# A minibinder against a DUF5069 protein

The surface this binder covers on its target, a DUF5069 domain-containing protein from Verrucomicrobiota, is mostly helical, with loops at its edges and a mix of aromatic and polar side chains. All structures and outcomes here are model predictions, so experiments might show something different.

Target: MNETILSDLTKHAPRSPRVRLGGFAHLPRLIDKGRAKLTGTLGVYEYGEESLLDVEFFNFTGIAADALLQTIAESGGDLEILEWVLENSKLPLLAYEIQAWSQWIENVPGLSTEARAWFAEFSGSLSTPRPDVSTLFEYLDLDDYVRFGGRA

Starting binder: MYTEETIKRIFEKMGNAYVDEDGTIHFEEEDLAKLTEDEVNELGAYMFNKRKYSPKALQSFLAFLNR

A model of the two together, with the target as the first chain:
């Protein structure tokens, strides 16, 4: 596995939160950040309690952040991690529940007060305001793009 | 995220929301229109953490998200 290249989040963004694994939105991004944490290359990104979407995944599944991190360290790839998640959730995860959760985080919650404050600070750093951006996934995609040279 | 105190206030604001004897969450779609975006987000976090909600409550929540 080319862990050094794929896990270095000082050089490129993690996968978009829109990318799904086993129906879970965000999970591929969470894995990328876990790999970067294991190699000390998180850069500006966060894994665990400091990440809003990471917390929502851990809340939904009941899996501890450190347990997932250990599984990421021991696994050969994304499929093995998905299989572990499905086997180790606090309650069995049914396909329709995964779909409903992914729909929720992708399309709502909209901008919470805390998220709006963060996005206002981020937007103030841009040369051009982006009033068209209205969801957390849109803000994360924009933030990823801008952090690595994108023009807002 | 949510706290028990915040969820209690959200349920009071909703009017028809409750948790039954089995721990199942119930509410109506009209209850959701009373909430702020922050409150909807907290309710979602609560629902998906507890994962005990009536089919109607889940359907109402998803329908509200798509309005």

Each mutant is built on the baseline, the best design so far, and compared with it.

## 1. F61R

Phe61, in the binder's fourth helix, rests against the target's Trp104. With arginine there, predicted binding is greatly reduced. The mutant has no reliable pose, probably because a flexible, charged chain is a poor substitute for a hydrophobic ring.

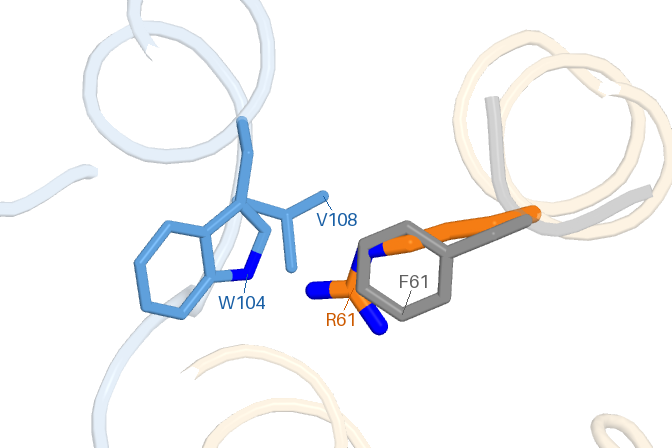
F61R overlaid on the baseline pose near target Trp104 and Val108, with the old side chain gray, the new one orange and the target blue. In every panel, a dashed line is a polar contact in that particular model; a bond that most other predictions lack is treated as absent in the text.

## 2. F61W

Tryptophan replaces the same Trp104-facing phenylalanine. This mutant is expected to be a weaker binder. It still touches Trp104, but binder Asp38 loses its hydrogen bond to the target's Thr113 backbone, so the larger ring may shift the binder's seating.

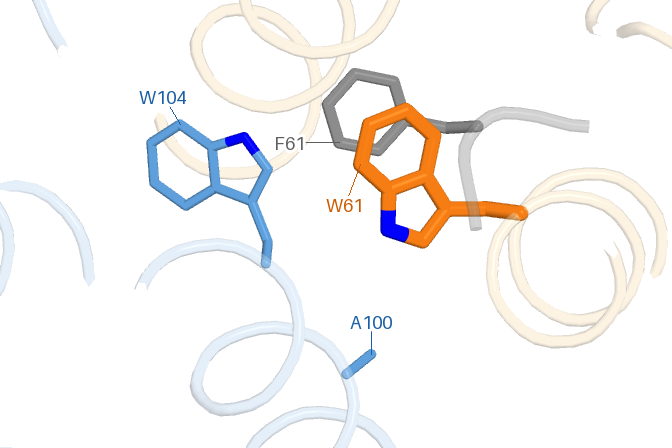
F61W with target Ala100 and Trp104.

## 3. F48L

Phe48, in the binder's third helix, nestles among the target's Phe60, Ala100, Trp101 and Trp104. Leucine is predicted to be deleterious. The pose becomes uncertain, which suggests that a smaller, nonaromatic group cannot fill this pocket adequately.

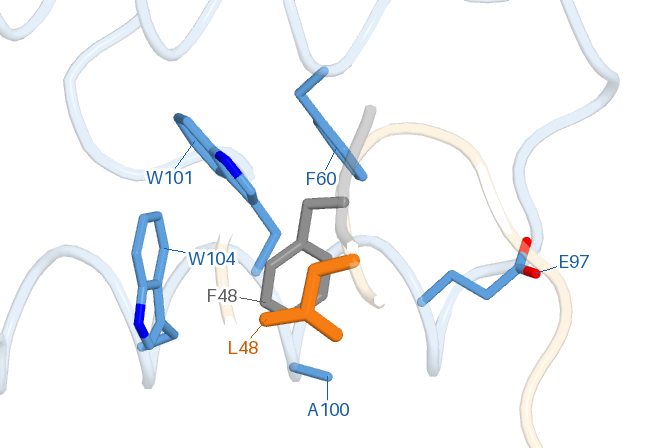
F48L among target Phe60, Ala100, Trp101 and Trp104.

## 4. D38T

Asp38, earlier in that helix, lies against the target's Thr113 and hydrogen bonds to its side chain and backbone. The threonine mutant is predicted to bind worse. Thr38 only grazes target Arg116, and a new contact between binder Glu37 and target Pro109 apparently does not make up for the lost hydrogen bonds.

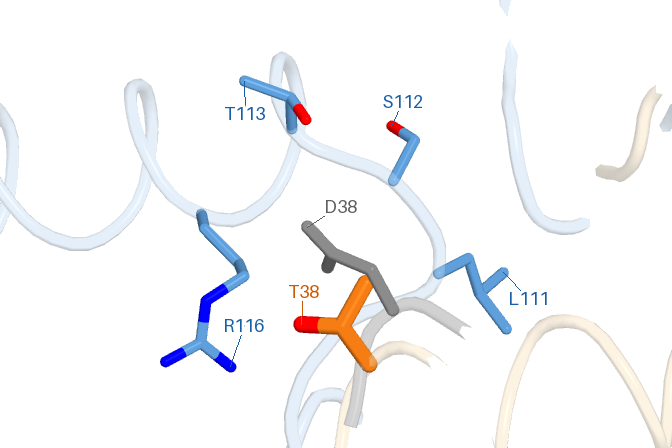
D38T near target Thr113 and Arg116.

## 5. F48R

Arginine now replaces the binder's Phe48 in the pocket of Phe60, Ala100, Trp101 and Trp104. A much weaker binder is expected. No dependable pose emerges, and the likely cost is burying a charge among hydrophobic groups.

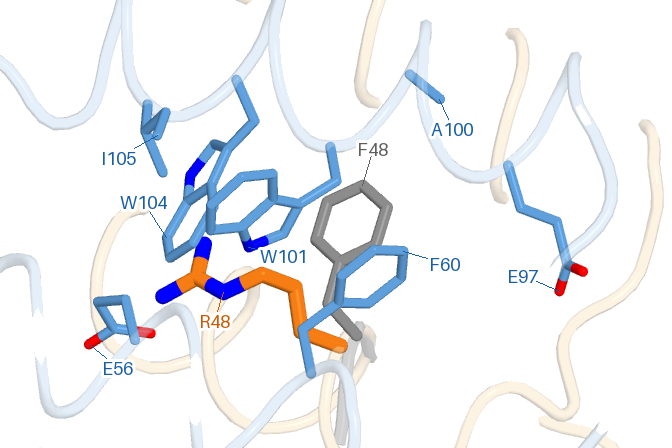
F48R overlaid on the baseline pose, with target Phe60, Trp101 and Trp104.

## 6. Y2H, F48W and Y53F

The binder's Tyr2 has no lasting target contact, Phe48 occupies the aromatic pocket, and Tyr53, in a loop, hydrogen bonds to target Glu97. Together, these mutations reduce predicted binding. The pose is unresolved. Tryptophan could crowd the pocket, and Phe53 lacks the hydrogen-bonding hydroxyl, but the effects cannot be separated.

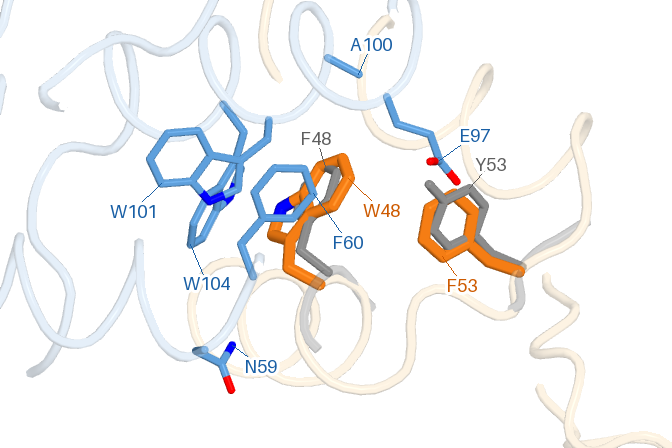
F48W and Y53F near target Phe60, Glu97 and Trp104.

## 7. R51F

Arg51, in the loop between the binder's third and fourth helices, lies along the target's Phe60, Leu91 and Leu93. It also hydrogen bonds to the backbone of Leu91 and Pro92 and forms a salt bridge with Glu97. Phenylalanine is predicted to be strongly deleterious. The binder cannot be placed with confidence, plausibly because the ring supplies none of those polar interactions.

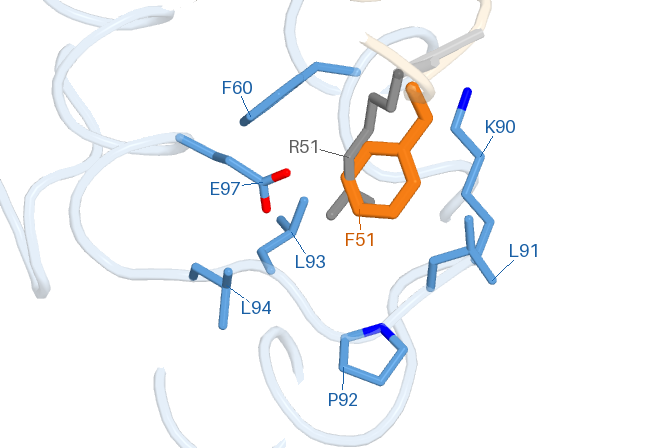
R51F with target Phe60, Leu91, Pro92 and Glu97.

## 8. L62Y

Leu62, in the binder's fourth helix, touches the target's Ala100 and Gln103. With tyrosine, predicted binding is improved. The ring keeps both partners and reaches Tyr96 and Gln99, and this wider coverage of the helix probably outweighs some contacts lost by binder Met1 and Asp38. L62Y joins the baseline.

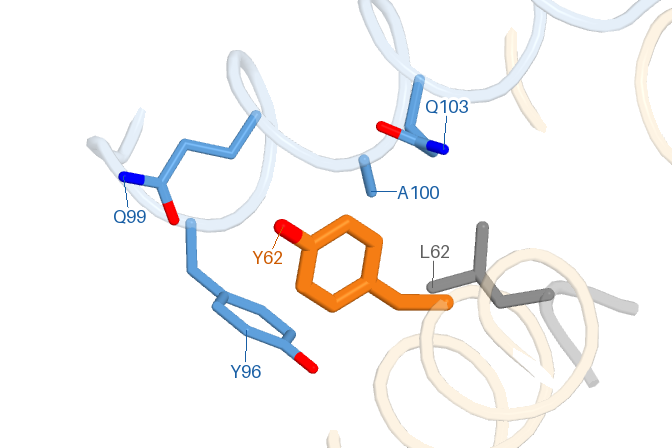
L62Y with target Tyr96, Gln99, Ala100 and Gln103.

## 9. L58P

Binder Leu58, a turn before Tyr62, now contacts the target's Tyr96, Glu97 and Ala100. The proline mutant is predicted to bind far worse. It has no trustworthy pose; proline lacks leucine's reach and may also distort the helix.

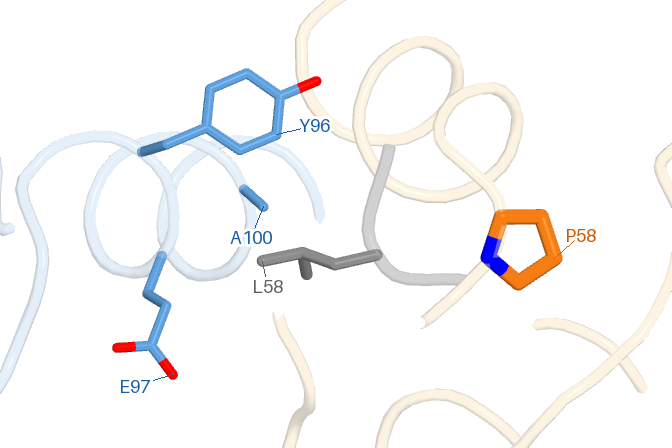
L58P overlaid on the baseline pose, with target Tyr96, Glu97 and Ala100.

## 10. N41F

In the current baseline, Asn41 of the binder's third helix touches only the target's Val108. Phenylalanine is predicted to be beneficial. It meets Trp104, Ile105, Val108, Gly110, Leu111 and Ser112, while binder Asp38 gains a hydrogen bond to the Leu111 backbone. The ring seems to fill a largely hydrophobic recess that asparagine leaves open. N41F is carried forward.

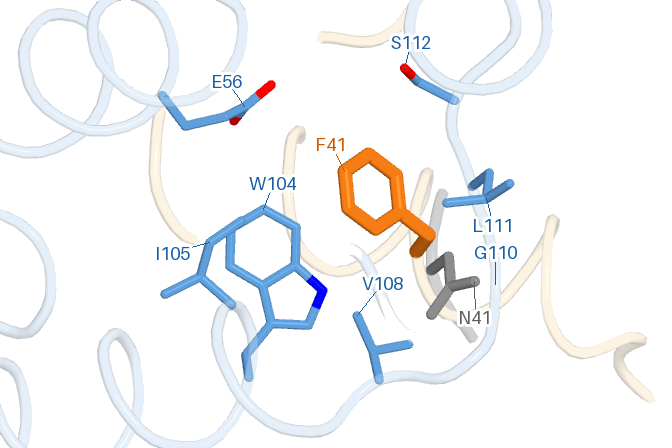
N41F with target Trp104, Ile105, Val108 and Leu111.

## 11. E37D

Binder Glu37, in the third helix, leans on the target's Pro109. Shortening it to aspartate leaves predicted binding essentially unchanged. The contact and the charge both persist, so length seems to matter little here. The baseline keeps glutamate.

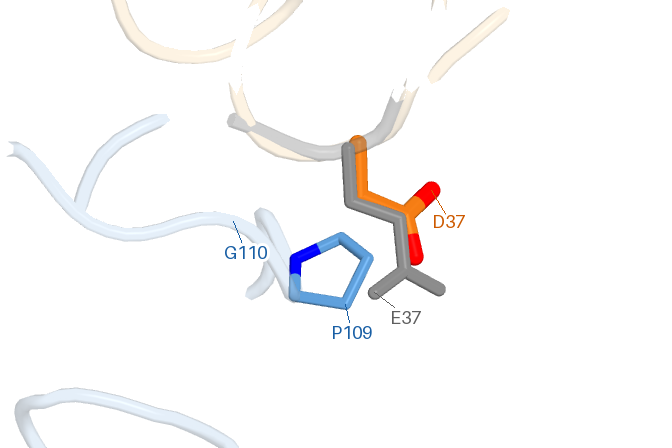
E37D beside target Pro109 and Gly110.

## 12. K56R

Lys56, in the binder's fourth helix, has no consistent partner on the target. Arginine is predicted to be neutral. It finds no partner either, and the contacts gained and lost elsewhere apparently balance out. The mutation is not kept.

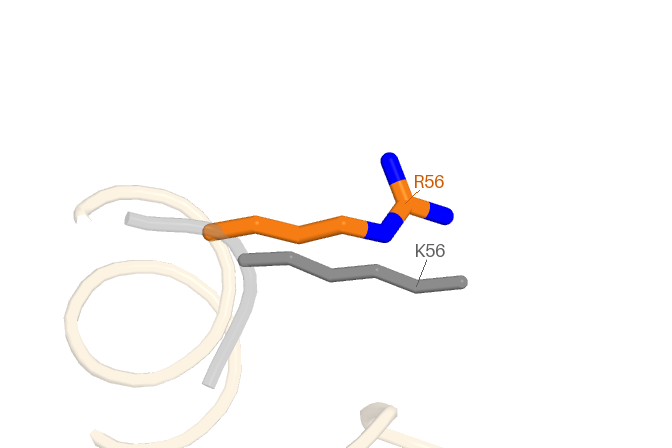
K56R, with no target residue near enough to draw.

## 13. E29L, E37D and N49K

The binder's Glu29, in the second helix, makes no regular target contact, and Glu37 touches Pro109. Asn49, in the third helix, rests against target Asn59 and hydrogen bonds to its backbone. The triple mutant is expected to be a stronger binder.

Leu29 stays off the interface, Asp37 keeps Pro109, and Lys49 touches Asn59 without the hydrogen bond. Elsewhere, binder Leu58 regains a contact with Glu97 that lapsed with N41F, and binder Met1 loses a hydrogen bond. These contacts do not explain the gain. E37D alone was predicted to be neutral, but no single mutation can be credited, and all three enter the baseline.

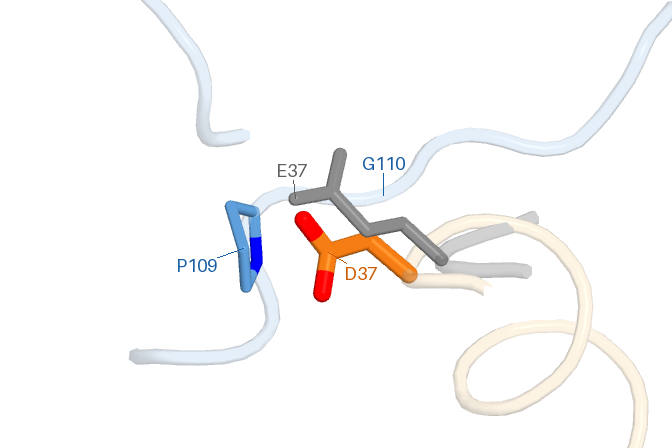
E37D in the triple mutant, beside target Pro109 and Gly110.

## 14. L58H

Histidine replaces the binder's Leu58 against Tyr96, Glu97 and Ala100. Predicted binding is sharply reduced. His58 only brushes Tyr96 and Ala100, binder Tyr53 loses its hold on Glu97, and binder Phe41 loses a backbone hydrogen bond with Trp104. Like proline, this polar ring probably cannot reproduce leucine's close hydrophobic fit.

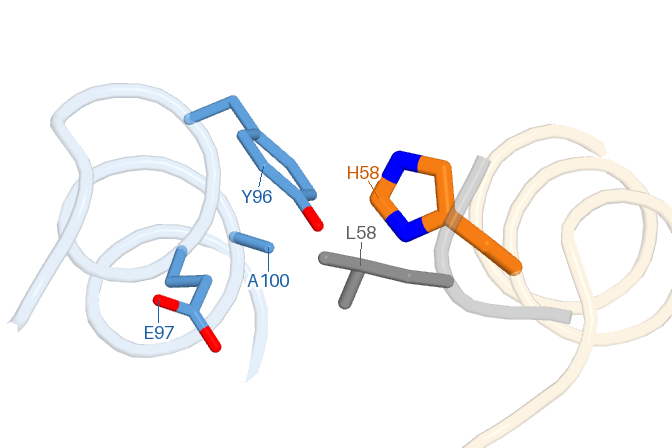
L58H with target Tyr96, Glu97 and Ala100.

## 15. R51M

Methionine replaces binder Arg51, which ties the target's Leu91–Leu93 loop to Phe60 and Glu97. This mutant is predicted to bind worse. Met51 touches Phe60, Lys90 and Glu97, but the salt bridge and backbone hydrogen bonds are gone, and new hydrogen bonds from binder Lys49 and Tyr62 do not compensate. A flexible chain may fit more easily than phenylalanine's ring, yet the site appears to need arginine's charged tip.

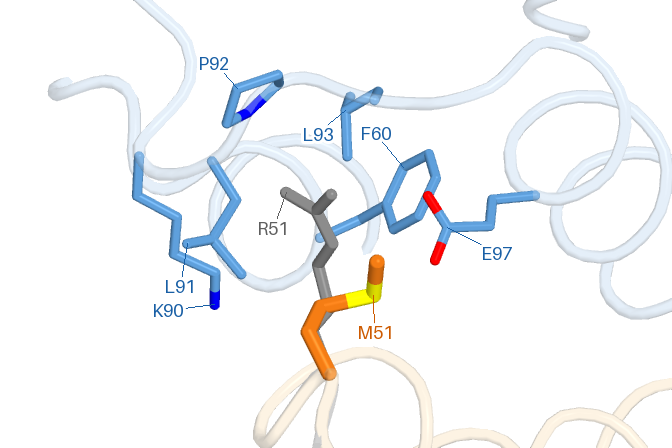
R51M with target Phe60, Lys90, Leu91 and Glu97.

## 16. F48I, K49Q and R51Y

Here the binder changes at Phe48 in the aromatic pocket, Lys49 against Asn59, and Arg51 with its Glu97 salt bridge. The combination is expected to be a far weaker binder. No convincing pose is found. That agrees with the earlier substitutions at positions 48 and 51, though the loss cannot be apportioned.

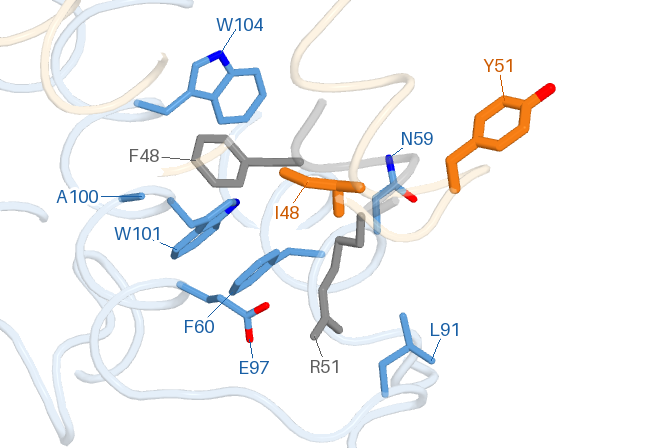
F48I and R51Y near target Phe60, Leu91, Glu97 and Trp104.

## The final design

The best design is mutant 13, which carries E29L, E37D, N41F, N49K and L62Y. It is predicted to bind far better than the starting binder, with a confidently modelled interface.

Final binder: MYTEETIKRIFEKMGNAYVDEDGTIHFELEDLAKLTDDEVFELGAYMFKKRKYSPKALQSFYAFLNR

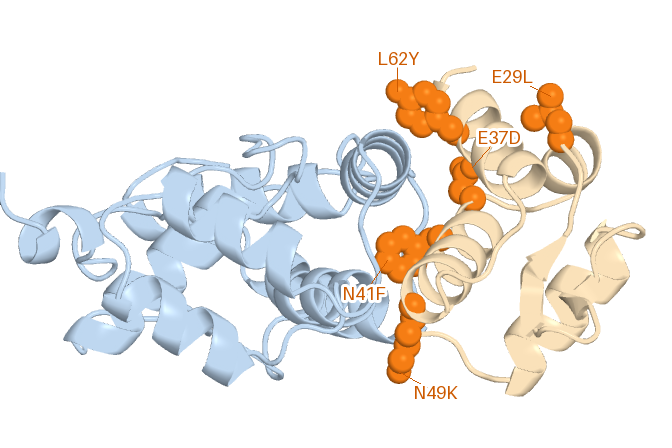
The final complex, with the target pale blue, the binder pale orange and the side chains that differ from the start as orange spheres.

## What this target wants

The predictions favor hydrophobic coverage of the target helix running from Tyr96 to Ile105. Binder phenylalanines at positions 41, 48 and 61 surround Trp104, with Phe48 in the aromatic pocket and Phe41 reaching the adjoining loop. Leucine at 58 and tyrosine at 62 cover the stretch around Tyr96 and Ala100.

They also favor polar anchors on either side. Binder Arg51 engages Glu97 and the backbone of Leu91 and Pro92, while Asp38, in the final design, pairs with Arg116 and the Leu111 backbone. Tyr53 also hydrogen bonds to Glu97, though it was never changed alone. Positions 37 and 56 tolerate conservative swaps.

The changes to avoid, by these predictions, are arginine or tryptophan at 61, a charged or smaller side chain at 48, proline or histidine at 58, threonine at 38, and hydrophobic replacements for Arg51.